# Side-chain replacements in a minibinder for an integron gene cassette protein

The target is an integron gene cassette protein from an unclassified Sphingomonas.

Target sequence: MLRGKNFATGSAGPILSEIAARVSKIAGPGAGDAFLYAEADDGWVAPFVFKDLAESVAYRMLEEDTLCAELSGEILNLWYSAPPDQKWNAVIMTVSGNTFDARFQYAEGWDESEDEADRCNRMVKAKFGDKPITYPTDPL

Starting binder, the first reference: REYDLPPRFVVRAEPGRARVEFAFVDADGELHDAELEVPNPDGKWPTLLKEITRALREYREAR

Predicted starting complex, target first:
Amino acid sequence: MLRGKNFATGSAGPILSEIAARVSKIAGPGAGDAFLYAEADDGWVAPFVFKDLAESVAYRMLEEDTLCAELSGEILNLWYSAPPDQKWNAVIMTVSGNTFDARFQYAEGWDESEDEADRCNRMVKAKFGDKPITYPTDPL
Amino acid sequence: REYDLPPRFVVRAEPGRARVEFAFVDADGELHDAELEVPNPDGKWPTLLKEITRALREYREAR
Repeated sequence: MLRGKNFATGSAGPILSEIAARVSKIAGPGAGDAFLYAEADDGWVAPFVFKDLAESVAYRMLEEDTLCAELSGEILNLWYSAPPDQKWNAVIMTVSGNTFDARFQYAEGWDESEDEADRCNRMVKAKFGDKPITYPTDPL
Repeated sequence: REYDLPPRFVVRAEPGRARVEFAFVDADGELHDAELEVPNPDGKWPTLLKEITRALREYREAR
């Protein structure tokens, strides 16, 4: 388990589990994975949640107002829990059934000229390839 | 196709206030690109969660 570059030891586990639960709720039921890409900084968070469906990948973050706010708070909790020399720029999580996998991206190689949506699109494309992304018809 | 950009939802919390920024395309095809300001009086998430949720609900009901 990486220690010096990757924060995810000890105190992170319970917070990650809470995040996974909220991601699963936002993504909704069904066999496909739920996917989170989120960026954070001091007092700032931009979460994106997707559900893998048979023919598409559905964006789900704006479907539920309370869940959006709750997830944002838990991601900020995770960010604040990281030691100062282990503050991450982004967390990427896949939730599969009762399990999850999470990894972090740090400042090394970070392209400041992109915005969070551009970086999210690259992550979604890397995860799901050419699957079309669908958006809610009645968000918020 | 001008609406192929992914929607976004961003929270920025500061002492005393927070901003919730979001963008999406509604069922009528109209782009929403909005910023809501809410109070953040104690800097703690339980209070801020209630304020954000209220603001989002009011936005939804007004549109």

Every structure and binding outcome here is a computed prediction, with no measurement behind it.

## Glu58Ala

Problem: Binder Glu58, in the helix, has no steady target contact. What does alanine change?

Solution: The modelled interaction is about as strong, and the reference stays. Ala58 also makes no contact, although binder Arg57 gains a salt bridge to target Asp65.

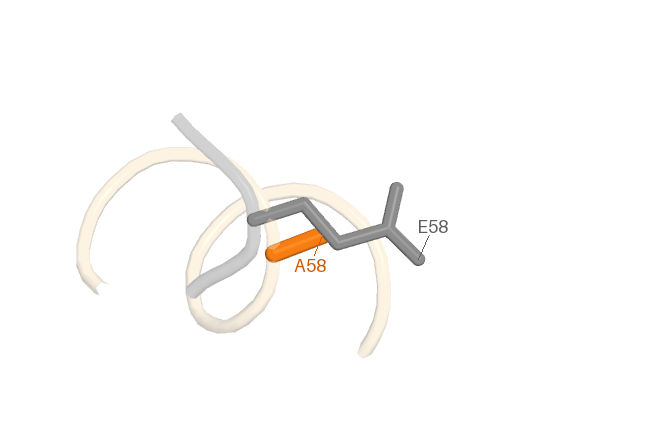
Glu58Ala, with the old side chain gray and the new orange; target residues, blue in close-ups, are too distant to appear. Only one of the repeated predictions is pictured each time, with dashes for its possible hydrogen bonds; the text counts only contacts that most of the models share.

## Asp4His+Phe9Tyr

Problem: Binder Asp4 grazes target Tyr135, while Phe9 nestles among target Pro47, Met61, Leu62 and Cys68. How does this mutant fare?

Solution: The modelled interaction gets weaker, with no reliable placement of the binder. Tyrosine's hydroxyl may suit the nonpolar pocket poorly, but His4 could also contribute.

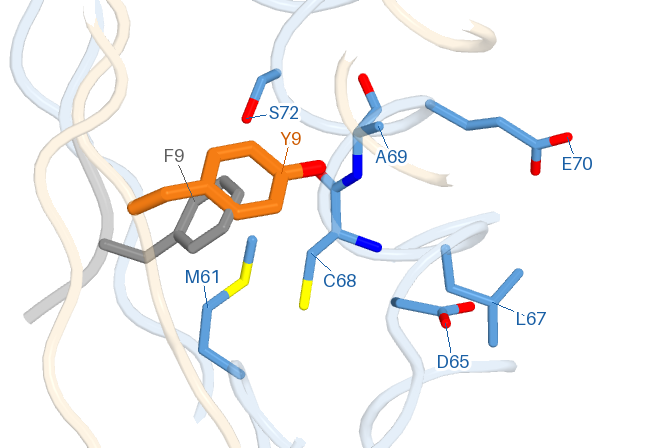
Phe9Tyr overlaid on the reference pose, near target Met61, Cys68 and Ala69.

## Val11Met+Arg63Leu

Problem: Binder Val11 touches target Val45 and pairs with its backbone. Binder Arg63 forms a salt bridge with target Asp138 and hydrogen-bonds to the Pro139 and Leu140 backbone. What follows from replacing both?

Solution: The pair is predicted to destabilize the complex, leaving its arrangement uncertain. Methionine may crowd the paired strands, and leucine cannot make arginine's polar bonds.

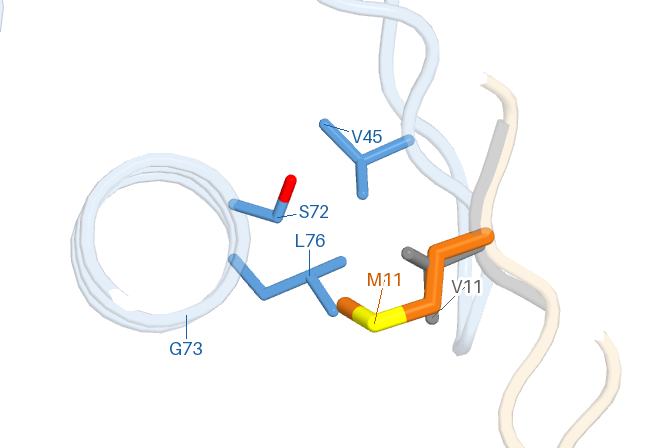
Val11Met beside target Val45, Ser72 and Leu76.

## Leu5Ile+Phe24Asn

Problem: Binder Leu5 brushes target Tyr135, and Phe24 rests against target Leu62, Pro139 and Leu140. What is the net effect?

Solution: Predicted binding hardly shifts, so the reference stands. Ile5 meets target Ala117 and binder Pro7 gains a backbone hydrogen bond to target Tyr59. Asn24 makes no lasting contact, and binder Arg63 loses its salt bridge. Gains may offset losses.

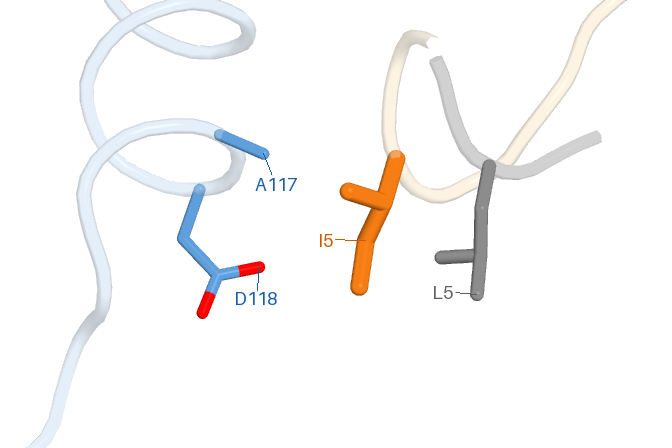
Leu5Ile near target Ala117 and Asp118.

## Phe9Leu+Phe24Met

Problem: Binder Phe9 and Phe24 both touch target Leu62. Can aliphatic side chains stand in for these rings?

Solution: The modelled interface deteriorates, and no dependable pose emerges. Since position 24 can lose its ring in the previous mutant, Phe9Leu is the likelier cause.

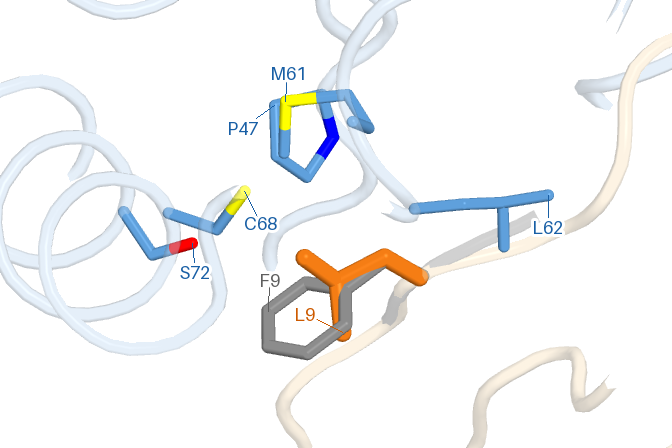
Phe9Leu among target Pro47, Met61, Leu62 and Cys68.

## Val11Glu

Problem: Binder Val11 lies against target Val45. How is a charge received here?

Solution: Glutamate is computed to be unfavorable, and the docking becomes uncertain. Burying a carboxylate beside a nonpolar residue is probably costly.

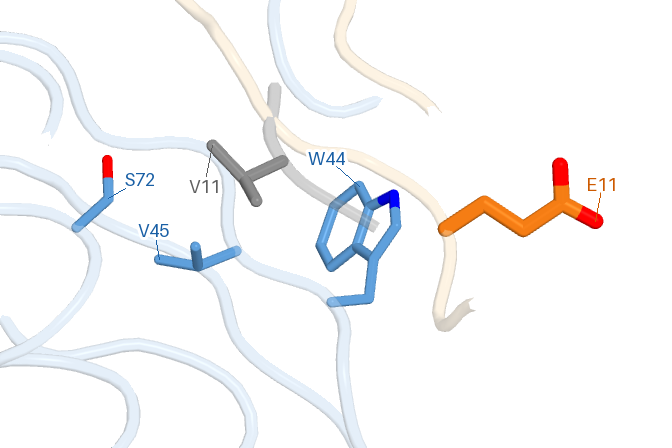
Val11Glu overlaid on the reference pose, near target Trp44, Val45 and Ser72.

## Val11Ala

Problem: What if binder Val11, still facing target Val45, shrinks to alanine?

Solution: The modelled interaction gets weaker, with no settled binding position. Alanine fills less space and favors strands less than valine, and either could matter.

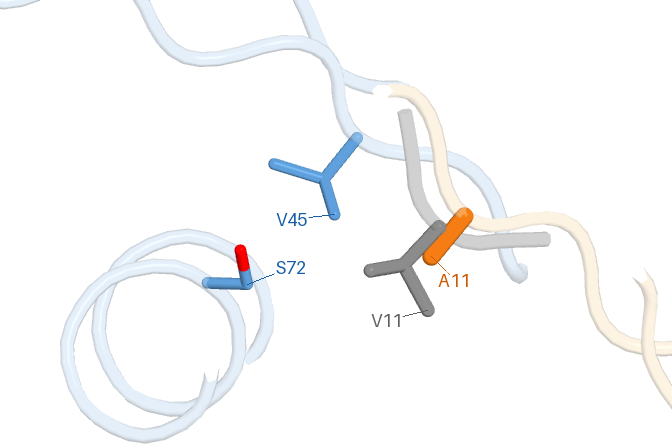
Val11Ala beside target Val45 and Ser72.

## Trp45Tyr+Leu56His

Problem: In the binder helix, Trp45 covers target Ser72, Gly73 and Leu76, while Leu56 touches target Asp65 and Leu140. What do these replacements do?

Solution: They are predicted to destabilize the complex, and the binder cannot be placed reliably. Both reduce the helix's nonpolar surface, a plausible cause.

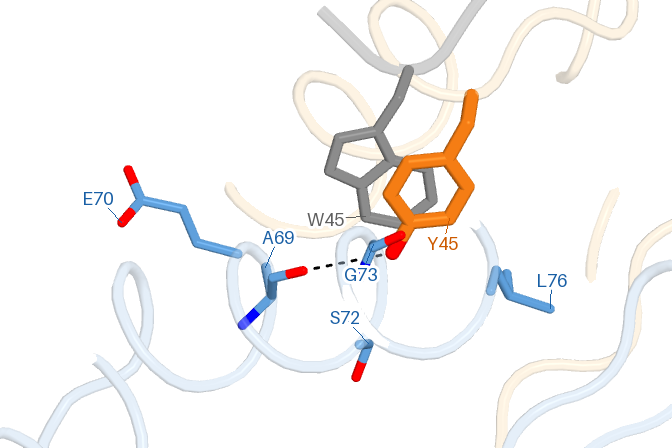
Trp45Tyr near target Ser72, Gly73 and Leu76.

## Phe9Met

Problem: Binder Phe9 occupies the pocket around target Met61 and Cys68. How does flexible methionine compare?

Solution: The modelled interface deteriorates and the pose is left in doubt. This single replacement suggests that the pocket prefers a flat, rigid ring over mere hydrophobicity.

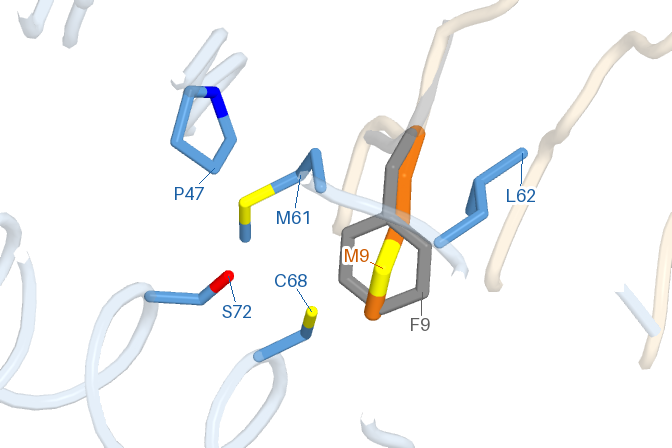
Phe9Met among target Pro47, Met61, Leu62 and Cys68.

## Pro7Glu+Arg8Tyr

Problem: Binder Pro7 touches target Tyr59 and Tyr135, and Arg8 leans on target Phe48. How does the loop respond?

Solution: This mutant is computed to be unfavorable, without a trustworthy pose. Losing proline may loosen the loop, though Tyr8's share cannot be separated.

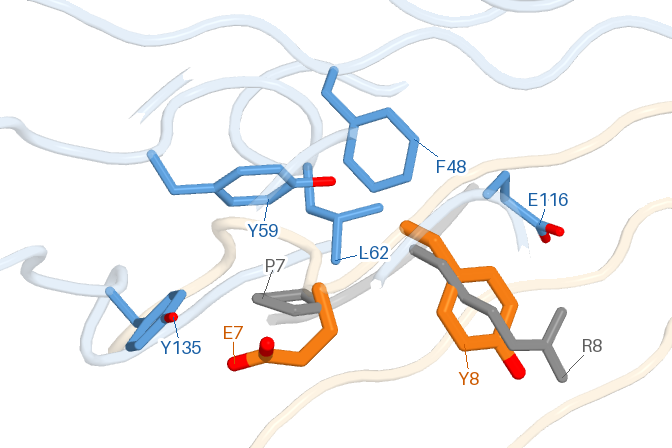
Pro7Glu+Arg8Tyr overlaid on the reference pose, near target Phe48, Tyr59 and Tyr135.

## Ala13Val

Problem: Binder Ala13 makes a backbone hydrogen bond with target Gly43. What does a branched side chain do?

Solution: The modelled interaction gets much stronger, and this mutant becomes the reference. Val13 keeps the bond and also presses against Gly43, while target Ser72 now touches binder Val11 instead of Trp45. Valine probably steadies the strand and fills space beside the glycine.

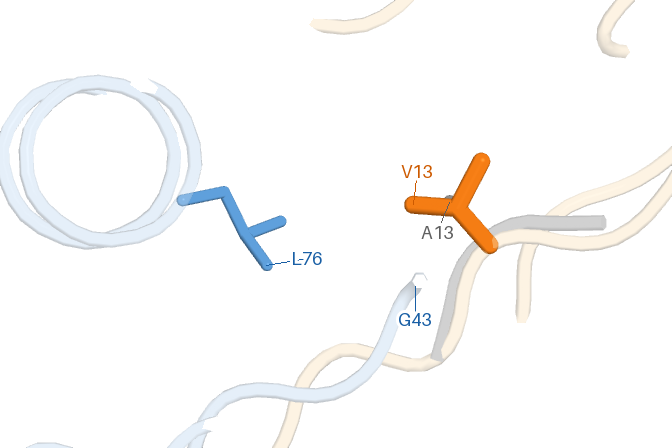
Ala13Val near target Gly43 and Leu76.

## Val11Ile+Lys44Asn

Problem: Binder Val11 now touches target Val45 and Ser72, whereas binder Lys44 has no regular partner. What happens when both change?

Solution: The modelled interface deteriorates. Ile11 retains the backbone bond and Ser72 but loses its packing against Val45, and Asn44 stays free. The extra carbon may fit poorly, though Asn44 could affect the binder's fold.

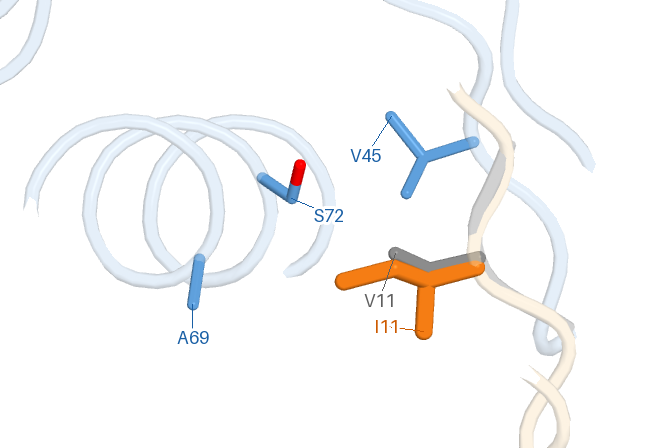
Val11Ile near target Val45, Ala69 and Ser72.

## Pro6Phe+Phe9Ile

Problem: Binder Pro6 skims target Ala117, and Phe9 sits by target Met61 and Cys68. Can the ring move from position 9 to 6?

Solution: The pair is predicted to destabilize the complex severely, leaving no credible pose. Isoleucine probably cannot fill the pocket as the ring does, and Phe6 may distort the loop.

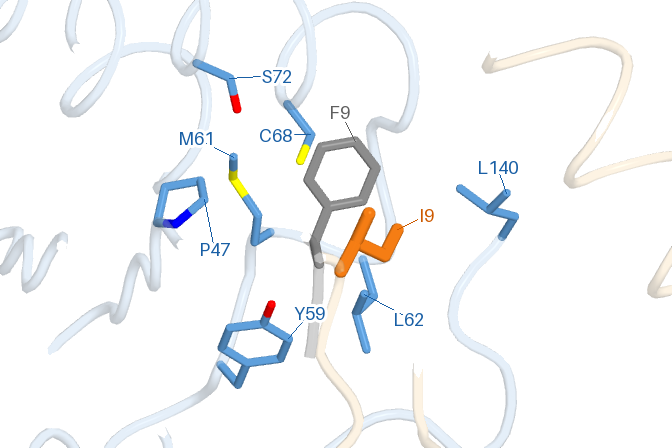
Phe9Ile near target Pro47, Met61, Leu62 and Cys68.

## Phe24Gln+Leu49Val

Problem: Binder Phe24 contacts target Leu62, Pro139 and Leu140, and binder Leu49 meets target Ala69 and Glu70. What comes of this combination?

Solution: The modelled interface improves greatly, giving a new reference. Gln24 leaves the interface, while Val49 keeps leucine's partners. Binder Leu5 gains target Asn121, and Pro6 gains target Phe48 and Phe50. Binder Phe9 gives up target Pro47 and Leu62, and Val11 its packing on target Val45. The binder seems to reseat itself, but neither replacement can take sole credit.

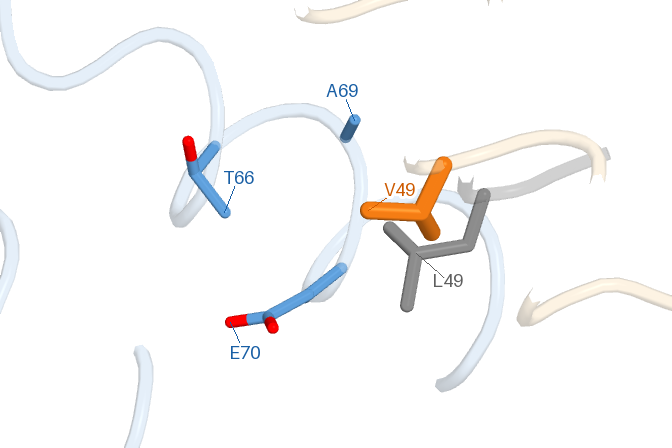
Leu49Val beside target Thr66, Ala69 and Glu70.

## Val10Trp+Trp45Tyr

Problem: Binder Val10 touches target Trp44 and Ala46. Binder Trp45 spans target Ser72, Gly73 and Leu76 and now hydrogen-bonds to the Ala69 backbone. How do the new rings fare?

Solution: The modelled interaction gets far weaker. Trp10 keeps valine's partners, but Tyr45 retains only Gly73. Losing the indole's breadth and hydrogen bond is a likely cause, although Trp10 may contribute.

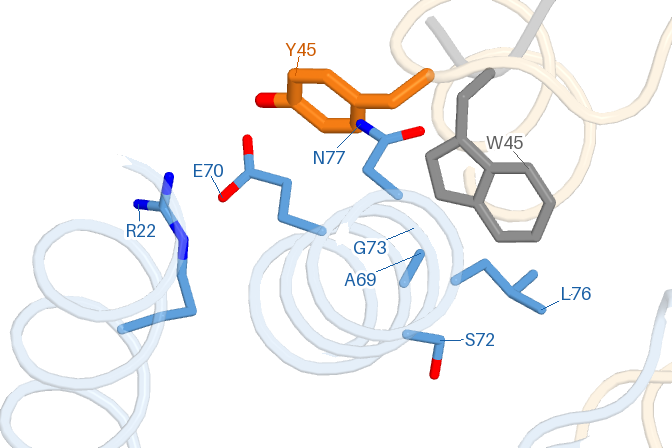
Trp45Tyr near target Ala69, Ser72, Gly73 and Leu76.

## Leu31His+Val49Leu

Problem: Binder Leu31 touches target Leu62, and Val49 faces target Ala69 and Glu70. What does histidine do alongside a restored Leu49?

Solution: The combination is computed to be highly unfavorable. His31 loses Leu62 and Leu49 keeps the same partners, while binder Arg1 and Val25 lose target Tyr135 and Thr137, respectively. Lost nonpolar contact or a bulkier helix face could be responsible.

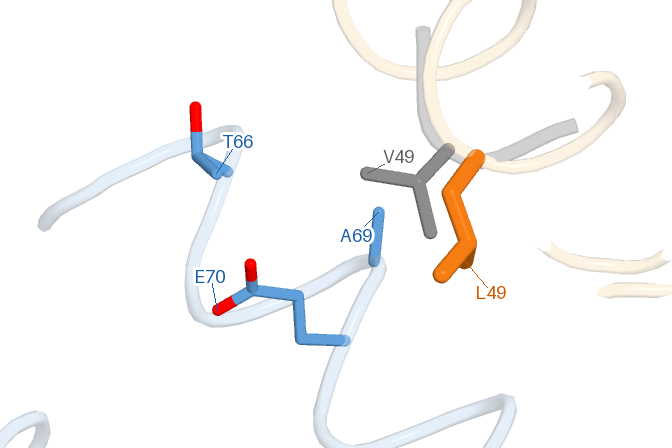
Val49Leu beside target Thr66, Ala69 and Glu70.

## Phe9His+Leu31Glu

Problem: Binder Phe9 now contacts target Met61, Cys68 and Ala69, with binder Leu31 on target Leu62. How do polar replacements behave?

Solution: The modelled interface deteriorates sharply. His9 keeps only Met61, and Glu31 has no stable contact. Both probably match this nonpolar patch poorly.

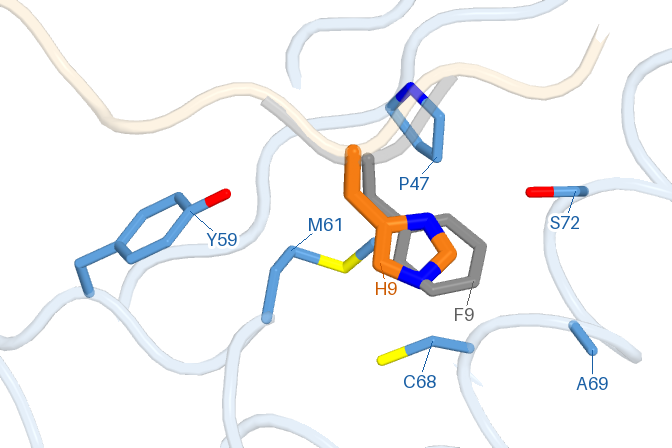
Phe9His near target Met61, Cys68 and Ala69.

## Val11Ser

Problem: In this reference, binder Val11's only steady contact is its backbone bond to target Val45. Does the side chain matter?

Solution: Serine is predicted to destabilize the complex greatly. The bond survives, but binder Arg1 loses target Tyr135, and Leu31 loses target Leu62. Local contacts do not explain this; valine may hold the strand in shape.

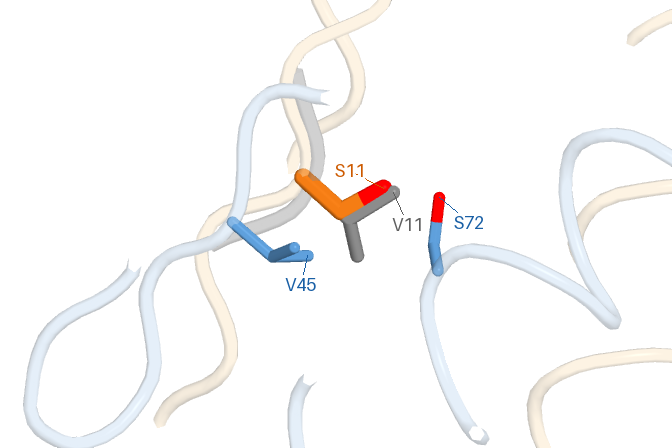
Val11Ser beside target Val45 and Ser72.

## Val13Ser+Arg17Val

Problem: Binder Val13 lies against target Gly43 and bonds to its backbone, while binder Arg17 has no persistent contact. What results?

Solution: The modelled interaction gets weaker. Ser13 keeps only the backbone bond, and Val17 makes no contact. This fits a benefit from valine at 13, though Val17's effect is not isolated.

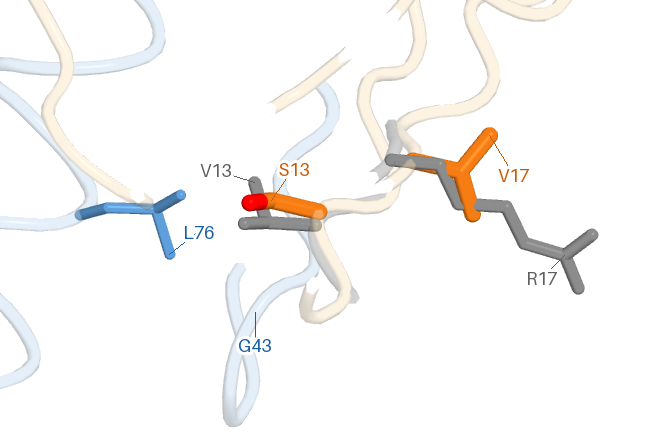
Val13Ser+Arg17Val, with target Gly43 and Leu76.

## What the predictions favor

The best design carries Ala13Val+Phe24Gln+Leu49Val. Its interface is confidently modelled, and its predicted binding is far stronger than the starting binder's.

Final binder: REYDLPPRFVVRVEPGRARVEFAQVDADGELHDAELEVPNPDGKWPTLVKEITRALREYREAR

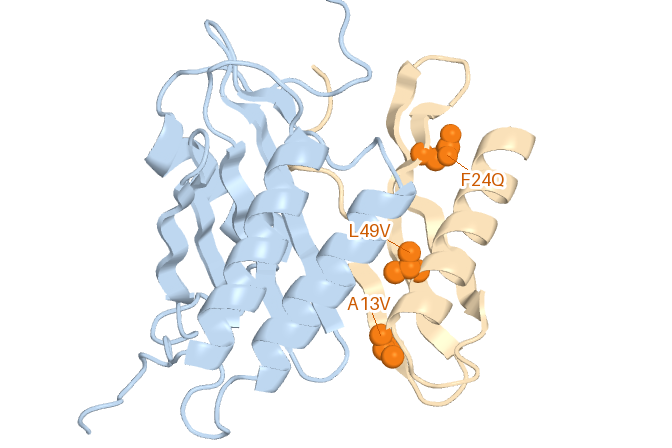
The final complex, with the target pale blue, the binder pale orange and the changed side chains as orange spheres.

The predictions favor a binder strand paired with target Gly43 and Val45, with valines at 11 and 13. Single replacements support both, as they do phenylalanine at 9, against target Met61, Cys68 and Ala69.

Evidence from paired replacements is less direct. It favors Trp45 over target Ser72, Gly73 and Leu76, Leu31 against target Leu62, and Pro6 and Pro7 along the target's aromatic patch around Phe48, Tyr59 and Tyr135. Compact Val49, facing target Ala69 and Glu70, is favored together with polar Gln24, so a ring at 24 appears dispensable.

Against this target, the predictions argue for avoiding smaller, larger or polar side chains at 11, substitutes for phenylalanine at 9, tyrosine at 45 and polar residues at 31.